# Design review: a minibinder against a secreted Bacteroidota protein

The target was a secreted protein from Bacteroidota.

Target sequence: MKTILTTITFLFLSSLVFSQSCEEQIEYLEDNYYGSTYSSPLSTAISQVTFYEATIDYSTIYFAVVCFKSKYSYGCSEYLYQVGSNTKYNYSLNYLDSAGKAFWSYIEPYGDNSPCAPDLD

Starting binder sequence: PTRKEMLAMMMESVEGTMKMLANYLKMLDKELAKAGGKKAEELEEEIDATMSTIESLNDTLNALQALYNQ

All structures and binding changes described here were predicted by computation, and none was measured.

## Asn62His

Asn62, on the binder's second helix, hydrogen-bonded to target Ser39 and the backbone of target Thr37. With histidine there, predicted binding fell far below that of the starting design, which remained the reference, the best design so far. The mutant could not be placed reliably on the target. A rigid ring probably could not reproduce the small amide's bonding geometry.

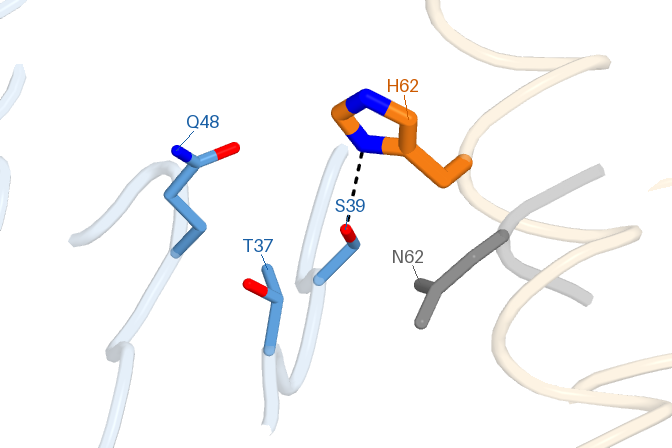
Asn62His, with the old side chain in gray, the new one in orange, and target Thr37, Ser39 and Gln48 in blue. Here and below, any dashes link polar atoms that lie close in one sampled model; the discussion ignores those that don't recur across predictions.

## Lys26Ala

Lys26, on the binder's first helix, lay against target Leu93, hydrogen-bonded to Asn94 and formed a salt bridge with Asp97. The alanine swap was a large predicted impairment and was dropped. No trustworthy complex emerged, perhaps because a methyl group covers little of Leu93 and offers nothing in place of the polar contacts.

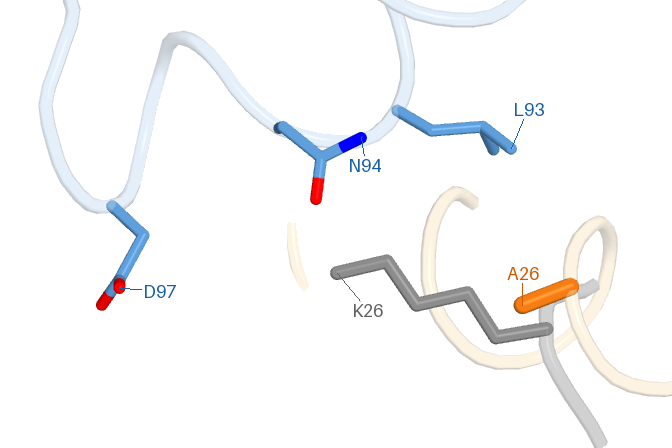
Lys26Ala beside target Leu93, Asn94 and Asp97.

## Glu55Asp

Binder Glu55, on the second helix, only grazed target Tyr38 and Lys88. The aspartate mutant's computed affinity was far lower than the reference's, and its position on the target was uncertain. The swap kept the charge and removed one methylene, and such faint contacts did not explain the loss.

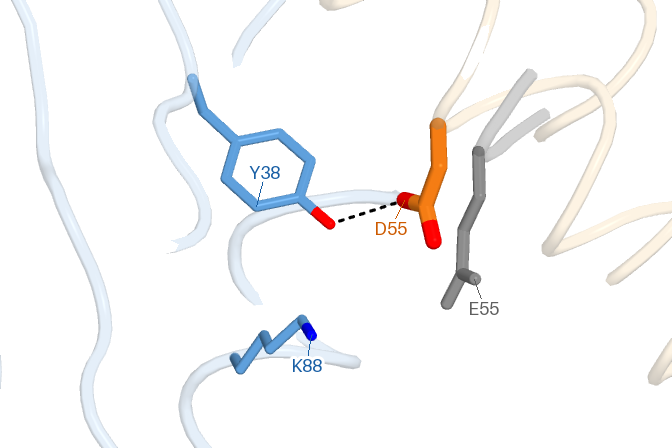
Glu55Asp near target Tyr38 and Lys88.

## Leu61Phe

Leu61, on the binder's second helix, made glancing contact with target Tyr95. According to the prediction, phenylalanine made the binder better at holding the target, and this mutant became the reference. The ring only brushed target Ser39, while binder Asn58 lost its hydrogen bond to Tyr95, so the contacts gave no clear reason for the gain.

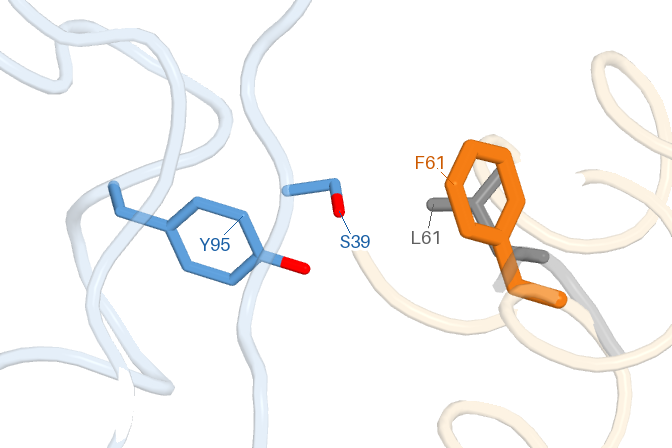
Leu61Phe with target Ser39 and Tyr95.

## Lys26Tyr

Tyrosine replaced binder Lys26, the partner of target Leu93, Asn94 and Asp97. Predicted binding moved sharply downward, and the reference stood. No dependable binding arrangement was found. The broad, stiff ring may have fitted poorly where a flexible chain had lain against Leu93.

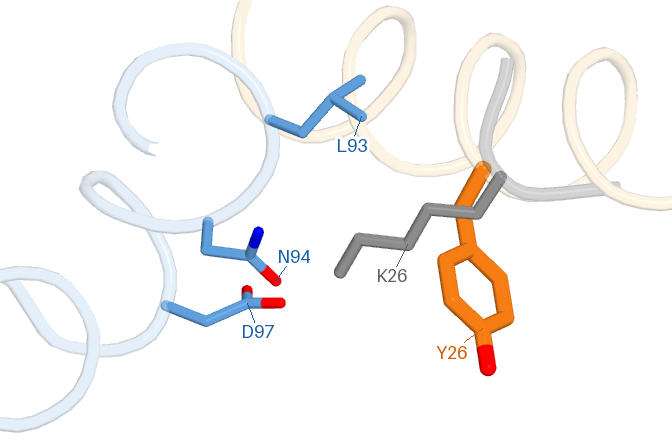
Lys26Tyr beside target Leu93, Asn94 and Asp97.

## Asn23Asp

Binder Asn23, on the first helix, sat just within reach of target Asp97. Aspartate was a severe impairment in the prediction, so asparagine stayed. The mutant's docking was unresolved, plausibly because the added negative charge repelled Asp97.

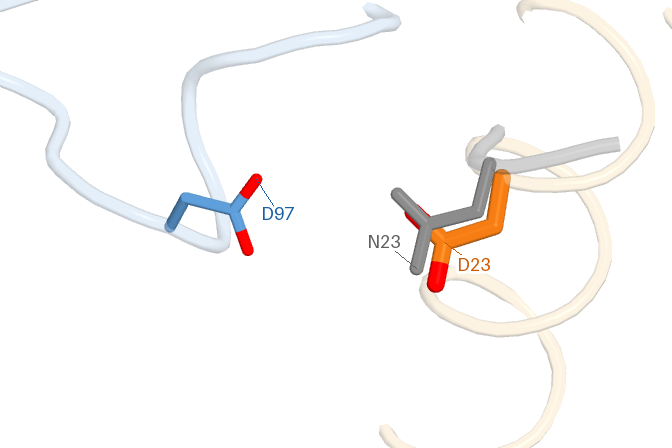
Asn23Asp near target Asp97.

## Lys26Gln

This swap put a neutral amide where binder Lys26 met target Leu93, Asn94 and Asp97. Modelled affinity was much lower than that of the reference, and no convincing complex formed. Glutamine probably gave up the salt bridge without offering Leu93 enough nonpolar surface in return.

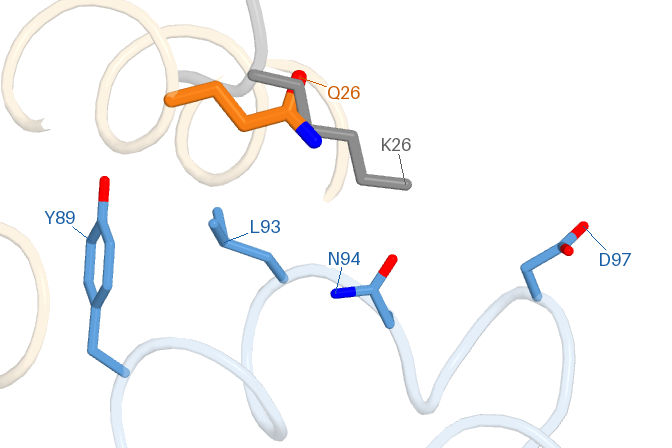
Lys26Gln with target Tyr89, Leu93, Asn94 and Asp97.

## Gln65Leu

Gln65, near the end of the binder's second helix, hydrogen-bonded to target Ser39. Leucine was predicted to make the binder far better at holding the target, and it joined Phe61 in the reference. Both Leu65 and Phe61 now rested against target Pro41. Covering the nonpolar proline ring was likely worth more than a hydrogen bond that water could also supply.

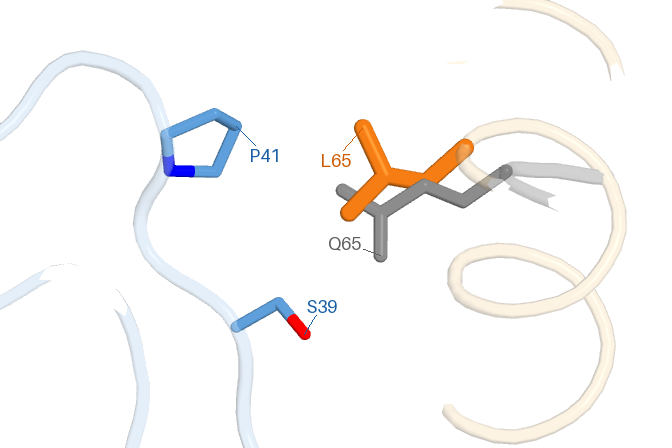
Gln65Leu beside target Ser39 and Pro41.

## Asp29Phe

Binder Asp29, on the first helix, lay against target Tyr89 and hydrogen-bonded to it. Phenylalanine sent computed binding steeply downward and was not kept. The ring still met Tyr89, but the hydrogen bond was gone, as was binder Leu25's contact with that tyrosine. A small hydrogen-bond acceptor apparently suited this spot better than aromatic bulk.

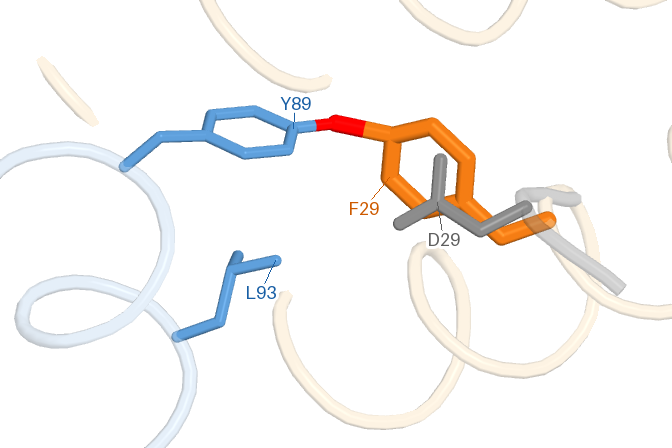
Asp29Phe with target Tyr89 and Leu93.

## Lys19Val

Lys19, on the binder's first helix, leaned on target Leu96. Valine was a predicted impairment, leaving the reference unchanged. It still touched Leu96, so the cost may have come from its shorter reach or from branching at the beta carbon, which helices tend to disfavor.

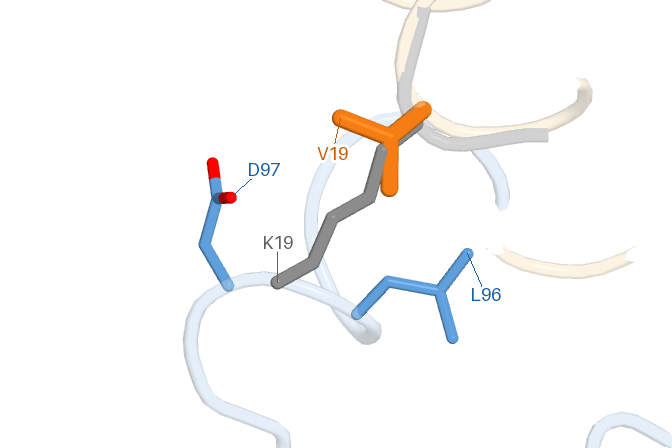
Lys19Val near target Leu96 and Asp97.

## Leu25Val

Binder Leu25, on the first helix, contacted target Tyr89 and Leu93. The valine mutant's expected affinity was higher than the reference's, and the swap was carried forward. Val25 kept only the Leu93 contact, while binder Met51 gained one with the same residue. The smaller side chain may have let both helices settle around Leu93.

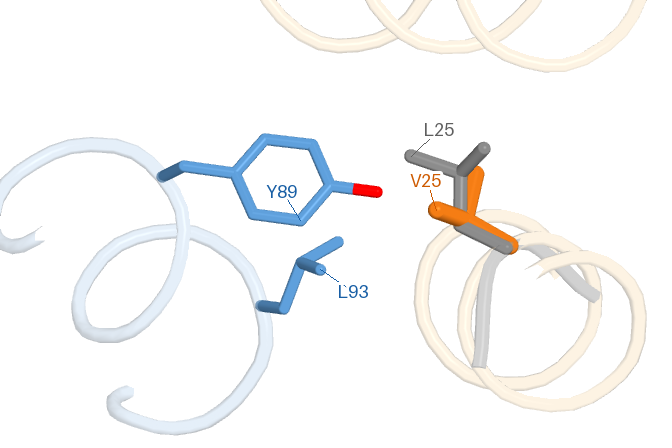
Leu25Val beside target Tyr89 and Leu93.

## Leu43Ile

Leu43, on the binder's second helix, had no lasting contact with the target. By the prediction, isoleucine left the binder about as good at holding the target, and it was not adopted. It made no consistent contact either, as would fit a conservative swap away from the interface.

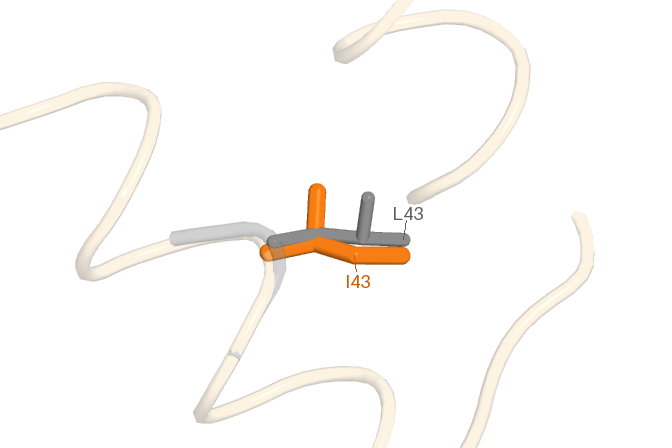
Leu43Ile, with no target residue close enough to be drawn.

## Leu65Ala

Alanine replaced binder Leu65, which had covered target Pro41. Predicted binding moved downward, so leucine stayed. Ala65 had no stable target contact, binder Phe61 left Pro41, and binder Met18 and Lys19 came off target Leu96. Binder Lys19 gained a salt bridge to target Asp97, and binder Asp59 a hydrogen bond to target Tyr34, but these apparently could not replace the nonpolar packing.

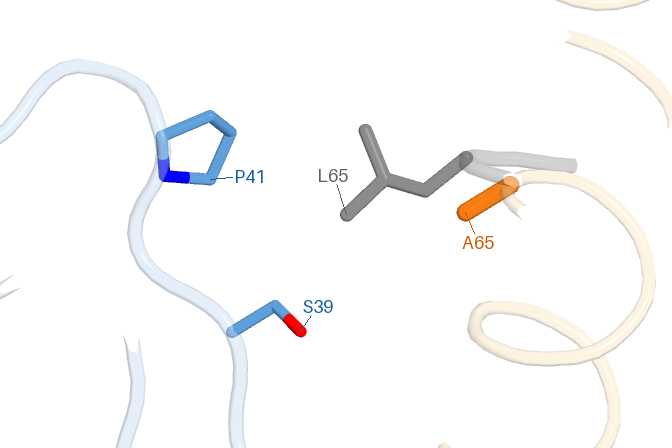
Leu65Ala with target Ser39 and Pro41.

## Phe61Gln

Binder Phe61 also rested on target Pro41. The glutamine swap was roughly a wash in the prediction, and the reference kept phenylalanine. Gln61 found no regular partner, and binder Leu65 lost its Pro41 contact. The contacts did not explain this tolerance, which cautioned against crediting Pro41 packing alone for the earlier gains.

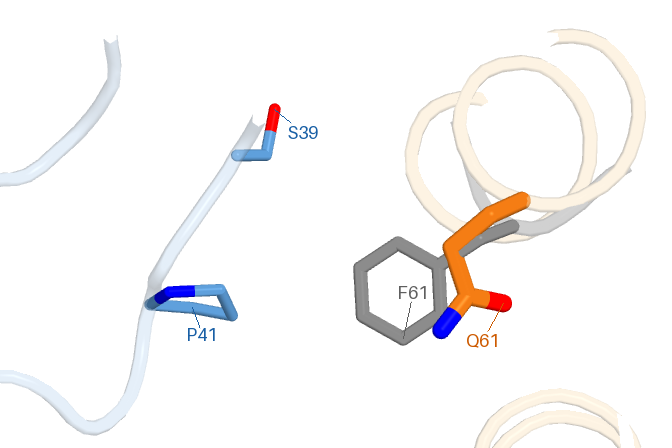
Phe61Gln near target Ser39 and Pro41.

## Lys26Leu

Binder Lys26 by now hydrogen-bonded to the backbone of target Leu93, besides its earlier contacts with Leu93, Asn94 and Asp97. The leucine mutant's modelled affinity was about the same as the reference's, and lysine was retained. Leu26 kept only the packing against Leu93, suggesting that a sizeable aliphatic chain mattered more than charge. However, alanine, tyrosine and glutamine had been tried in earlier references, which may have been less forgiving.

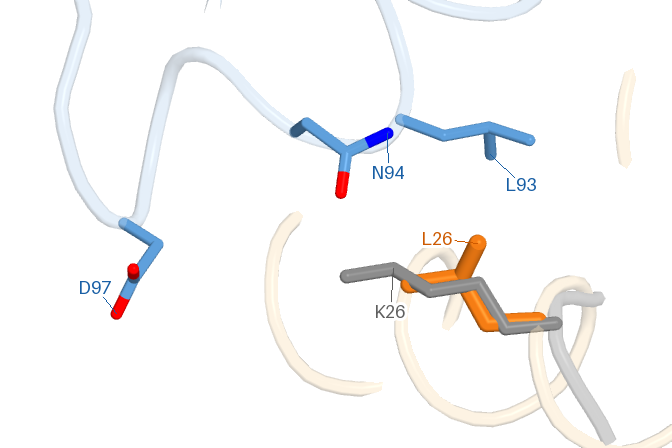
Lys26Leu beside target Leu93, Asn94 and Asp97.

## Lys19Leu

Leucine took the place of binder Lys19 against target Leu96. According to the prediction, the binder held the target about equally well, and the reference stood. Leu19 preserved the contact, as valine had, so its longer reach or better fit to a helix probably accounted for the difference between the two.

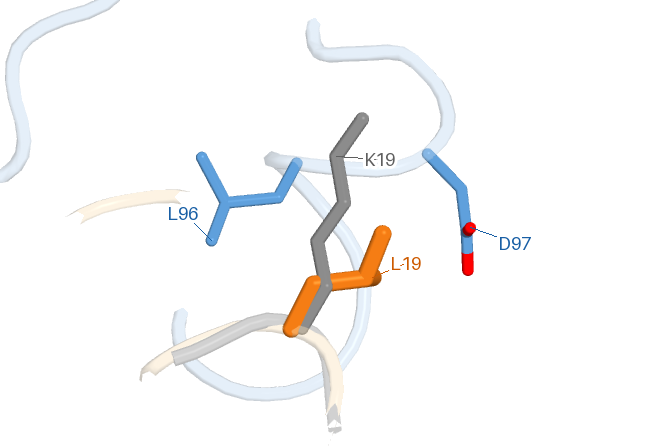
Lys19Leu with target Leu96 and Asp97.

## Asn58Asp

Asn58, on the binder's second helix, lay against target Tyr38 and hydrogen-bonded to the Thr37 backbone and, once again, to Tyr95. With aspartate, computed binding dropped far below the reference's, and the mutant had no reliable placement. Aspartate has nearly the same shape but cannot donate a hydrogen bond, and its charge was probably costly to bury.

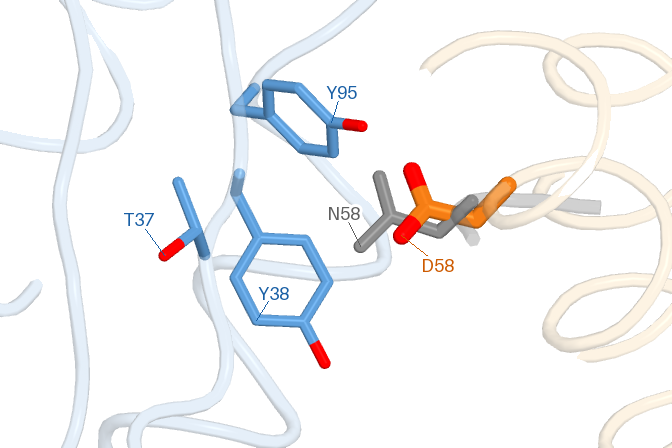
Asn58Asp among target Thr37, Tyr38 and Tyr95.

## Leu25Val, Leu61Phe and Gln65Leu together

The best design overall carried these three swaps. Its predicted binding was far better than that of the start, and its interface was modelled with confidence.

Final binder sequence: PTRKEMLAMMMESVEGTMKMLANYVKMLDKELAKAGGKKAEELEEEIDATMSTIESLNDTFNALLALYNQ

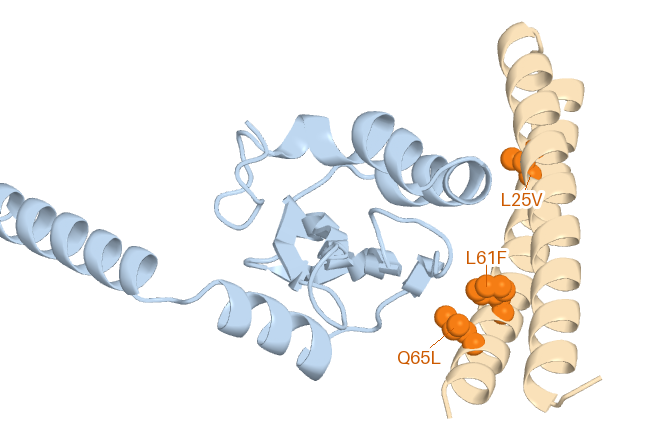
The final complex, with the target in pale blue, the binder in pale orange and the side chains that differ from the start as orange spheres.

## What this target wants from a binder

Along the target's helical patch, the predictions favored mostly aliphatic packing. Binder Glu15, Met18 and Lys19 met target Leu96; binder Ala22, Val25, Lys26 and Met51 surrounded target Leu93; and binder Asp29, Ile47 and Met51 met target Tyr89. Lysine or leucine served at binder positions 19 and 26, valine was preferred to leucine at 25, and hydrogen-bonding aspartate to phenylalanine at 29.

Along the target's strand, from Thr37 to Ser39, they favored small neutral amides, with binder Asn58 and Asn62 both bonding to the Thr37 backbone. Beside target Pro41 they favored leucine at binder position 65, while position 61 accepted phenylalanine or glutamine.

On the same predictions, the binder swaps to avoid were aspartate at 23, 55 or 58, histidine at 62, phenylalanine at 29, valine at 19, alanine at 65, and alanine, tyrosine or glutamine at 26. Positions 23 and 55 hardly touched the target, so light contact did not mean that a residue was safe to change.